# Side-chain substitutions in a minibinder for a Pseudomonas DUF1652 protein

The target is a DUF1652 domain-containing protein from Pseudomonas.

Target sequence: MRNRVERMSLCSYVQAFFPMNFDVTLDRSDVNPDHRVLTVRDAVTHNTAVYEGPLLAIIDICSMGDIAARMCSQLAEQATGPRKSHLEMRQRA

Starting minibinder: MDEKEILIKLYKLLLKYIDSDDKDVKKAFKKIIKSLKKSKKKYKNVKKPAKKILKQLLKSIEFDDDIMKEILREDKDFVIELLKN

Here is the predicted structure of the unmutated complex.
């Protein structure tokens, strides 16, 4: 007989802001006890993005949405290199 | 449904079923709920992320019959309404 009820972790909460194939970890900040260090790794490319900030910012849906969008942009830039230059757009005709 | 009401109900569910080993996490959820109840701010574009979070919560507890029965008894209308959109 099981004596433990399954519960949602904070990492599972944060995972909702990222694609399912991204590995999400949360650690306490060594510098500021009110901060957390959010690390997100693309399991395919192995690229990582890191955010450090207040726990409240991570739990707040609106701020976490903005954080996730920024982290996903960082990961996309690492996977494909710098964004295409304006010179590449010149060829349009 | 009002975007503020969605957030309050969602955070109450999260507070109830989130892993509370870290006391700071539980305090943060309580603080956000208290702030939302006092806020006169209009919230926008919260349904989509709230839906994603609710789905993740339900997935994390899907094999716990007691928790699922409790949600269906107490929060059924909220769950149906949010997942419908």
């Amino acid at each position: 007989m099981r004596n433990r009820v399954e519960r949602m972790s904070l990492c599972s909460y944060v995972q909702a802001f990222f694609p399912m194939n991204f590995d999400v970890t949360l650690d306490r900040s060594d510098v500021n006890p009110d901060h957390r260090v959010l690390t997100v790794r693309d399991a395919v490319t192995h690229n990582t993005a890191v955010y450090e900030g207040p726990l409240l910012a991570i739990i707040d849906i609106c701020s976490m949405g903005d954080i996730a969008a920024r982290m996903c942009s960082q990961l996309a830039e690492q996977a494909t290199g710098p964004r295409k230059s304006h010179l590449e757009m010149r060829q349009r005709a | 449904m009002d975007e503020k009401e969605i957030l309050i109900k969602l955070y109450k569910l999260l507070l109830k079923y989130i892993d509370s080993d870290d006391k700071d996490v539980k305090k943060a959820f309580k603080k956000i709920i208290k702030s939302l109840k006092k806020s006169k701010k209009k919230y926008k574009n919260v349904k989509k992320p709230a839906k994603k979070i609710l789905k993740q919560l339900l997935k994390s507890i899907e094999f716990d019959d007691d928790i699922m029965k409790e949600i269906l008894r107490e929060d059924k209308d909220f769950v149906i309404e949010l997942l419908k959109n």

All structures and binding effects described here are predicted by computation, and none has been measured.

Step 1. The starting design is the first template, the best design so far, on which substitutions are made and against which they are compared. Leu57Phe alters a residue in binder helix 3 that rests against target Met8. The modelled interaction stays about as strong, and the template is kept. Phenylalanine meets the same methionine, whose flexible side chain can probably adapt to either a branched or an aromatic partner.

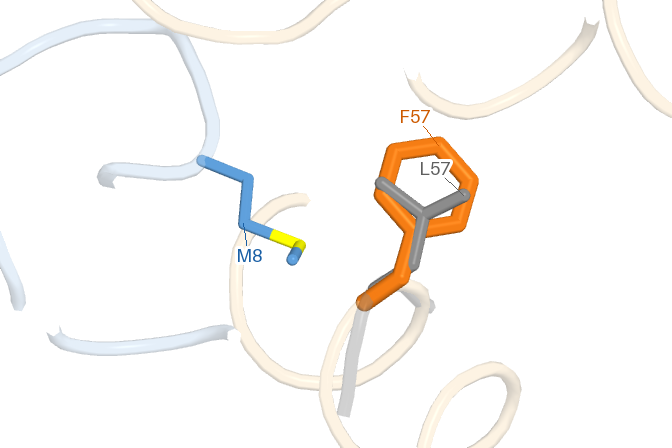
Leu57Phe beside target Met8, with the old side chain in gray, the new one in orange and target residues in blue. Here and below, any dashes link polar atoms that lie close in one sampled model; the description keeps to bonds found in a majority of the models.

Step 2. Ile67Val shortens a side chain in binder helix 4 that only grazes target Glu6. There is no appreciable change in the modelled interaction, so isoleucine stays. Valine makes no lasting contact with the target, which suggests that the original touch contributes little.

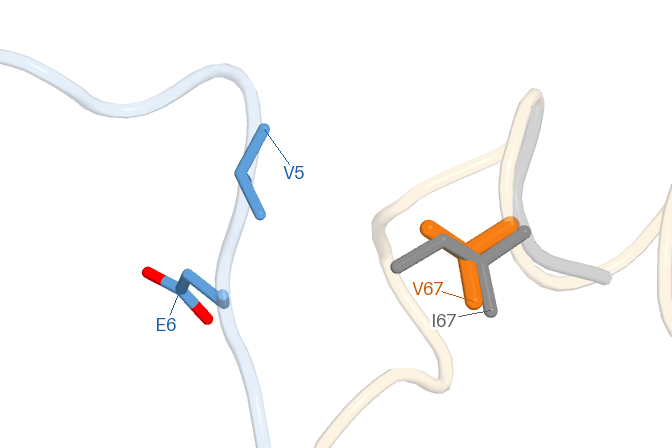
Ile67Val with target Val5 and Glu6.

Step 3. Asp19Gly+Asp21Glu changes the loop after binder helix 1. Asp19 forms a backbone-to-backbone hydrogen bond with target Met8, while Asp21 has no regular partner on the target. The modelled interaction holds level, and neither substitution is adopted. Gly19 preserves the hydrogen bond, which uses only main-chain atoms, and Glu21 remains out of steady contact.

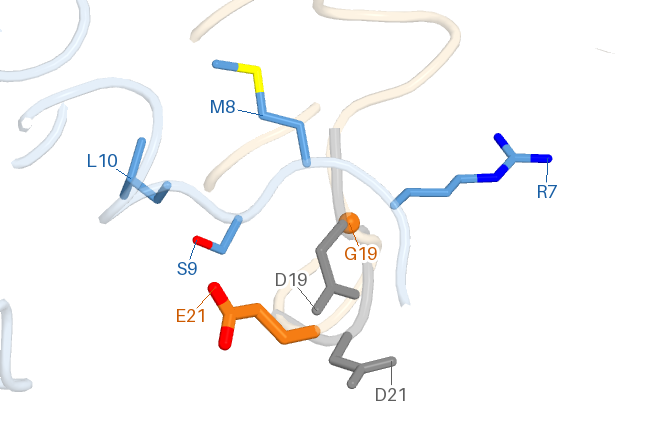
Asp19Gly+Asp21Glu with target Arg7, Met8, Ser9 and Leu10.

Step 4. Ile61Leu moves the branch point of a side chain in binder helix 3 that lightly brushes target Glu6. The modelled interaction is much the same, and the template stands. Binder Leu61 and Ser60 now lie against target Arg7, but binder Tyr17 loses its backbone hydrogen bond to target Met8, and binder Ile18 its packing there. The gains and losses may roughly cancel.

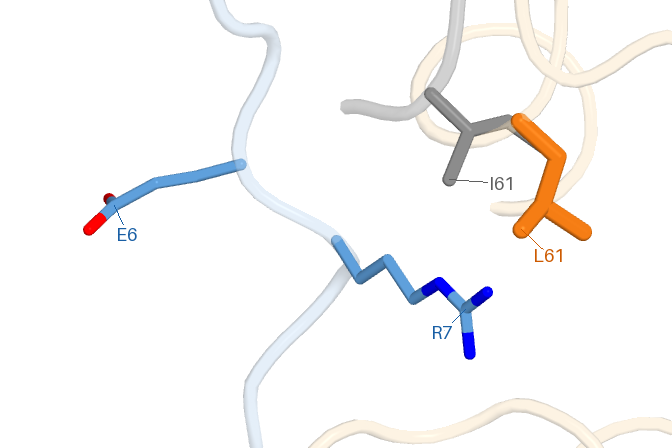
Ile61Leu with target Glu6 and Arg7.

Step 5. Ile32His replaces a residue in binder helix 2 that contacts target Leu56, Ile59 and Asp60. This leaves the modelled interaction essentially unchanged, and Ile32 is retained. Histidine keeps Ile59 and Asp60 but not Leu56, while binder Tyr17 and Ile18 again let go of target Met8. A site bordered by both hydrocarbon and a carboxylate can apparently accept a polar side chain.

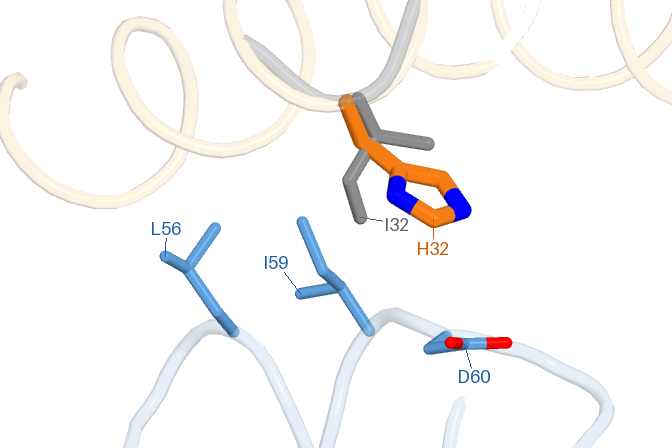
Ile32His with target Leu56, Ile59 and Asp60.

Step 6. Tyr17Phe removes the hydroxyl from a residue in binder helix 1 whose backbone is hydrogen-bonded to that of target Met8. The modelled interaction is neither stronger nor weaker to any clear degree, and the template is unchanged. The backbone bond survives, so the hydroxyl seems to be dispensable.

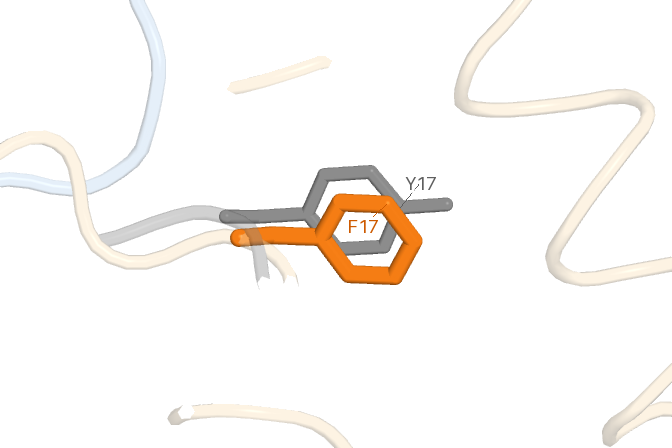
Tyr17Phe, with no target residue near enough to be drawn.

Step 7. Phe29Tyr+Ile61Val combines a substitution in binder helix 2, where Phe29 lies on target Ile59, with one in helix 3, where Ile61 skims target Glu6. The modelled interaction gets stronger, and this design becomes the template. Tyr29 still covers Ile59, and Val61 just reaches target Arg7. Binder Ile18 moves from target Met8 to Leu10, and binder Ser60 gains target Arg7. Hydrogen bonds are lost from binder Tyr11 to the target Ile59 backbone and from binder Tyr17 to target Met8. These shifts offer no clear explanation, and the gain cannot be assigned to either substitution alone.

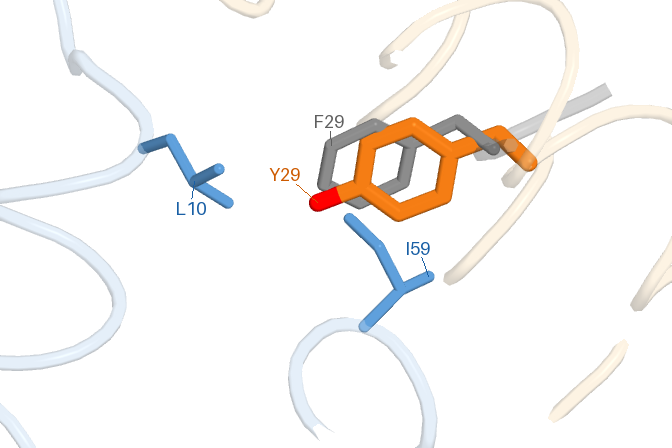
Phe29Tyr with target Leu10 and Ile59.

Step 8. Val25Phe+Phe63Gln enlarges a residue in binder helix 2 that sits against target Leu55, and makes polar a loop residue with no steady target contact. The modelled interaction gets much weaker, and the pair is discarded. No reliable bound arrangement is predicted, so new contacts cannot be described. A ring may be too large for the space beside Leu55, or the loss of Phe63 may unsettle the binder itself.

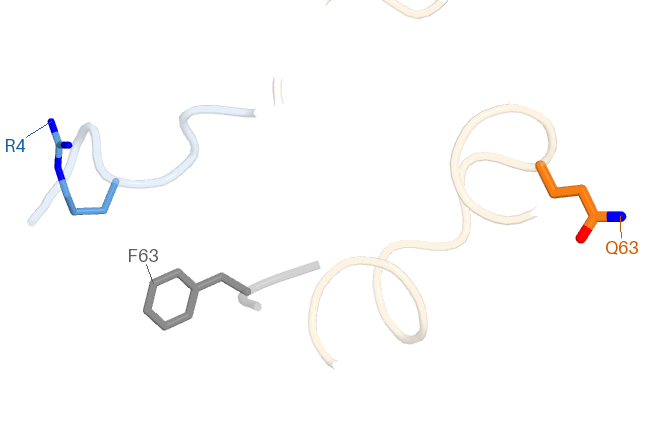
Phe63Gln near target Arg4, with the variant superimposed on the template's pose.

Step 9. Ser60Met lengthens a small residue in binder helix 3 that nestles against target Arg7 and Met8. The result is a far weaker modelled interaction, and serine stays. Met60 touches Met8 but no longer Arg7, and although binder Tyr17 regains its backbone bond to Met8, that does not compensate. The target loop probably passes too close to this helix to accommodate a long side chain well.

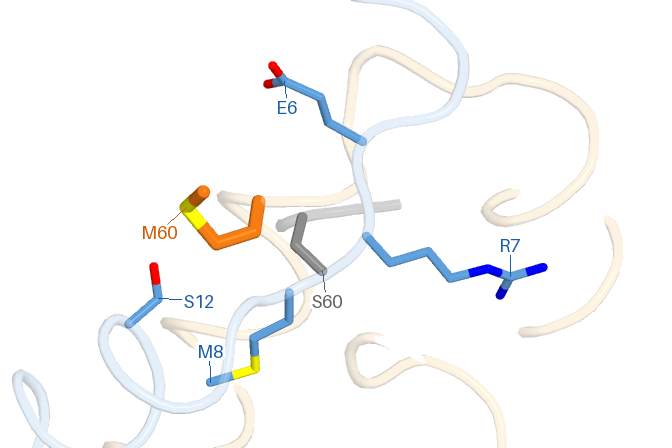
Ser60Met with target Glu6, Arg7, Met8 and Ser12.

Step 10. Asp24Glu adds a methylene to an acid in binder helix 2 that forms a salt bridge with target Arg36. The modelled interaction hardly moves, and the template is kept. Glu24 makes only glancing contact with target Arg36 and Leu55, while binder Gln56 picks up target Ser12. In this template, losing the salt bridge appears to cost little, or the cost is offset elsewhere.

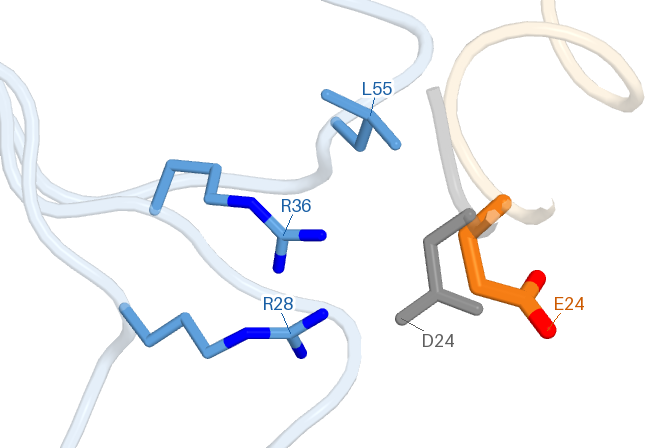
Asp24Glu with target Arg28, Arg36 and Leu55.

Step 11. Leu14Ile+Tyr17Ala alters binder helix 1, where Leu14 presses on target Met8 and Tyr17 is in marginal contact with target Arg7. The modelled interaction weakens sharply, and both original residues stay. Ile14 meets target Tyr13 instead of Met8, binder Gln56 also leaves Met8, and binder Ile18 leaves target Leu10. Backbone groups of target Met8 and Ile59 gain hydrogen bonds from binder Ala17 and Tyr11, respectively. Poorer packing around the methionine is a plausible cause, though the two substitutions cannot be separated.

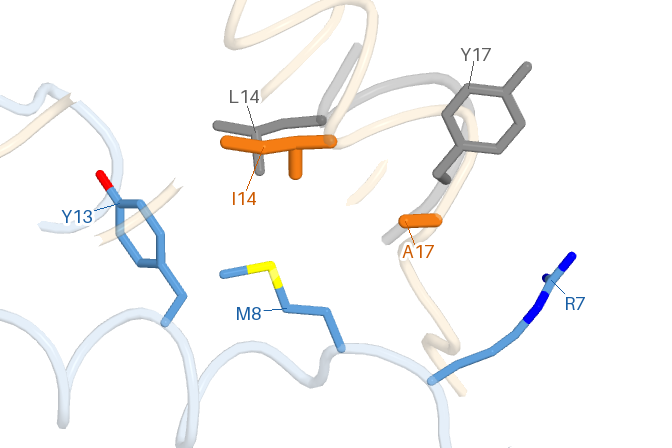
Leu14Ile+Tyr17Ala with target Arg7, Met8 and Tyr13.

Step 12. Ile32Arg puts a positive charge in binder helix 2, where isoleucine now contacts target Ile59 and Asp60. With it the modelled interaction grows stronger, and the variant becomes the template. Arg32 keeps the packing on Ile59 and forms a salt bridge with Asp60. Binder Tyr11 also gains a hydrogen bond to Asp60, although it and binder Ile53 stop packing against target Ile61. Arginine probably suits this mixed site because its hydrocarbon stem covers the isoleucine while its tip pairs with the acid. Histidine, shorter and mostly uncharged, makes no such bridge in step 5.

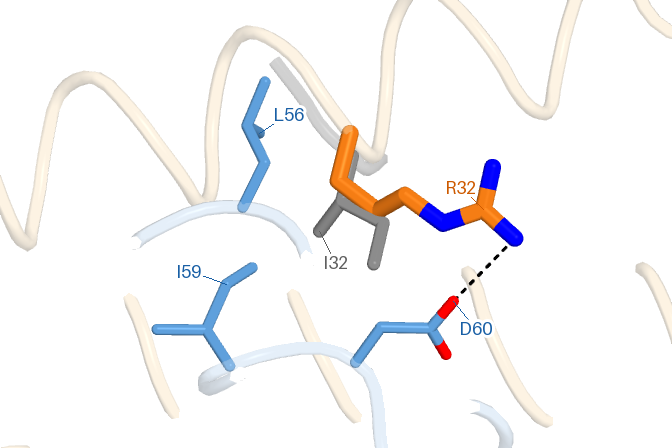
Ile32Arg with target Leu56, Ile59 and Asp60.

Step 13. Ile18Met+Glu62Ala changes two binder loop residues. Ile18 lies on target Ser9 and Leu10, and Glu62 has no persistent target contact. The strength of the modelled interaction is about the same, so neither is carried forward. Met18 keeps both partners and also reaches target Met8 and Tyr13, while Ala62 stays clear of the target. The wider reach brings no evident benefit in this pair.

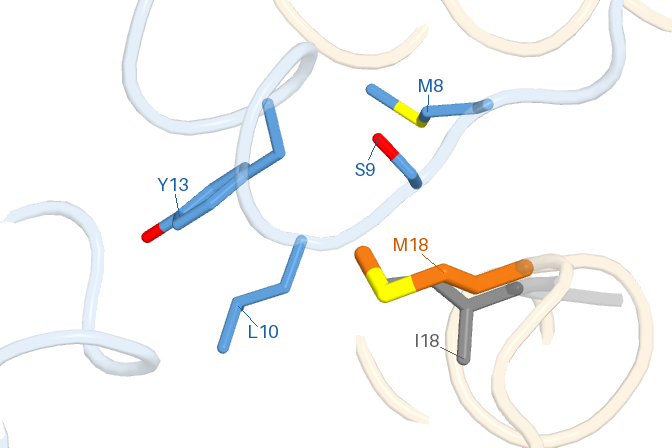
Ile18Met with target Met8, Ser9, Leu10 and Tyr13.

Step 14. Ile53Val+Ile80Lys trims a residue in binder helix 3 that rests on target Tyr13 and Phe17, and charges a helix 4 residue lying away from the interface. The modelled interaction gets weaker, and the template stands. Val53 touches both rings, and Lys80 finds no target partner. Among other shifts, binder Leu14 trades target Met8 for Tyr13, and binder Lys52 loses its hydrogen bond to the target Ala16 backbone. Valine may fill the aromatic patch less completely, or lysine may disturb the binder's own packing.

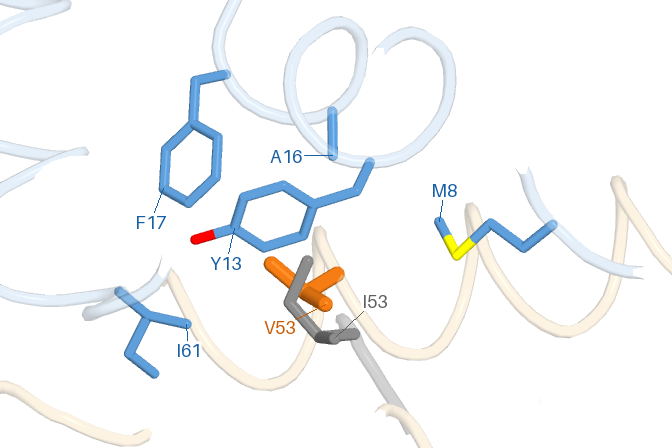
Ile53Val with target Met8, Tyr13, Ala16, Phe17 and Ile61.

Step 15. Ala28Ile adds bulk in binder helix 2, where alanine sits against target Leu55 and Ile59. A large drop in the strength of the modelled interaction follows, and alanine is kept. Ile28 touches both residues and target Leu56 as well. However, binder Asp24 loses its salt bridge to target Arg28, binder Leu14 slips from target Met8 to Tyr13, and binder Tyr17 loses a backbone hydrogen bond to target Arg7. A methyl group seems to be enough here, and the larger side chain probably displaces the helix despite its matching hydrophobic chemistry.

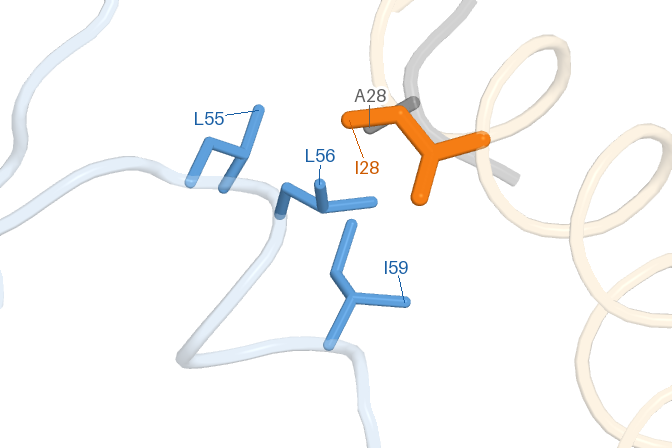
Ala28Ile with target Leu55, Leu56 and Ile59.

Step 16. Asp24Glu+Lys48Gly pairs a substitution in binder helix 2, where Asp24 now bridges to target Arg28 and Arg36, with one in helix 3, where Lys48 has no stable target contact. The modelled interaction comes out weaker, and the pair is dropped. Glu24 loses both salt bridges and approaches the like charge of target Asp34, while Gly48 makes no contact. Repulsion may contribute, but Asp24Glu alone is tolerated on the earlier template in step 10. The changed context, or glycine's tendency to loosen a helix, could therefore be responsible.

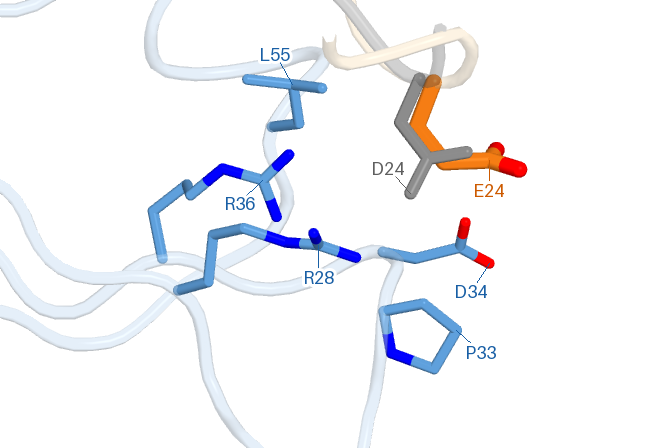
Asp24Glu with target Arg28, Pro33, Asp34, Arg36 and Leu55.

Step 17. Tyr11Phe+Val61Asp changes binder helices 1 and 3. Tyr11 forms hydrogen bonds to target Asp60 and the backbone of target Ile61, and binder Val61 lies against target Arg7. The modelled interaction becomes far weaker, leaving the template in place. Phe11 packs against its old partners but has no hydroxyl to bond with them. Asp61 makes no steady contact, so the nearby arginine yields no salt bridge. Binder Tyr17 and Ser60 also lose their hold on target Arg7, and binder Leu14 on Met8. Either the missing hydroxyl or the new acid could account for the decline.

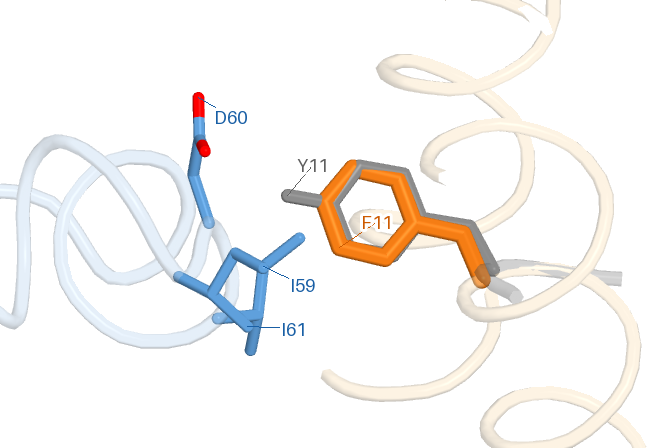
Tyr11Phe with target Ile59, Asp60 and Ile61.

Step 18. Ile18Met is now made alone, at the binder loop position that contacts target Ser9 and Leu10. No real difference appears in the modelled interaction, and isoleucine remains. Methionine again extends to target Met8 and Tyr13, and binder Tyr11 recovers its packing on target Ile61. Together with step 13, this suggests that either hydrophobic residue serves and that Glu62Ala has little effect.

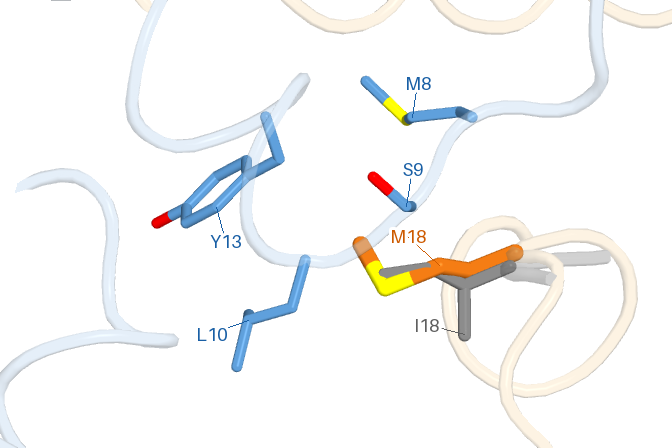
Ile18Met with target Met8, Ser9, Leu10 and Tyr13.

Step 19. Ile18Thr puts a smaller, polar residue at the same binder position, next to target Ser9 and Leu10. The modelled interaction weakens, and the substitution is not kept. Thr18 makes a backbone hydrogen bond to target Arg7, while binder Tyr17 loses its own, and the packing on Ser9 and Leu10 disappears. Binder Tyr11 also exchanges its bond to target Asp60 for one to the Ile59 backbone. Since isoleucine and methionine both serve, the position probably needs enough nonpolar surface to cover Leu10.

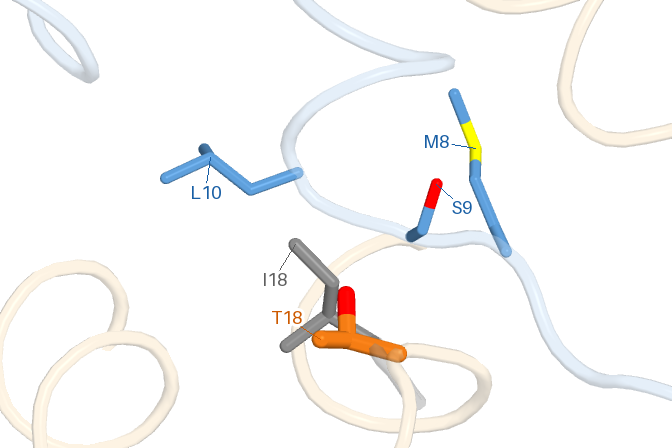
Ile18Thr with target Met8, Ser9 and Leu10.

The best design overall is the template from step 12, which carries Phe29Tyr+Ile32Arg+Ile61Val. Its modelled interaction is far stronger than that of the starting design, and its interface is predicted with confidence.

Final minibinder: MDEKEILIKLYKLLLKYIDSDDKDVKKAYKKRIKSLKKSKKKYKNVKKPAKKILKQLLKSVEFDDDIMKEILREDKDFVIELLKN

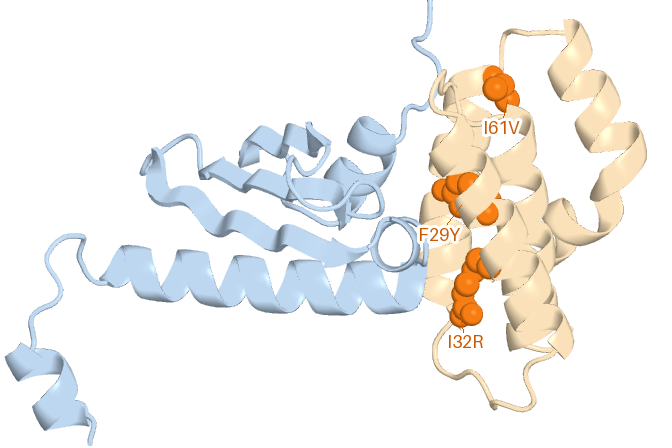
The final complex, with the target in pale blue, the binder in pale orange and the side chains that differ from the start as orange spheres.

The predictions favor a binder that covers the target's hydrophobic surfaces with closely fitting side chains. Binder Leu14 and Leu57 meet target Met8, and phenylalanine also serves at 57. Binder position 18 needs a hydrophobic residue, such as isoleucine or methionine, over target Leu10. Binder Ile53 covers target Tyr13 and Phe17, and binder Leu7, Leu10 and Pro49 surround target Ile61. Binder Val25, Ala28 and an aromatic residue at 29 cover target Leu55 and Ile59.

Among polar contacts, the clearest predicted gain comes from arginine at binder position 32, which pairs with target Asp60. The favored design also has binder Tyr11 hydrogen-bonded to that acid, binder Asp22 and Asp24 facing target Arg28 and Arg36, and the backbone of binder position 19 bonded to target Met8.

The predictions argue against bulk at binder positions 28 and 60, where alanine and serine fit, and against a small polar residue at 18. They also disfavor Val25Phe+Phe63Gln, Leu14Ile+Tyr17Ala, Tyr11Phe+Val61Asp and, less severely, Ile53Val+Ile80Lys and Asp24Glu+Lys48Gly, although the responsible member of each pair is unknown. Touching more target residues does not by itself strengthen the modelled interaction, and the side chain's size and charge must suit the site.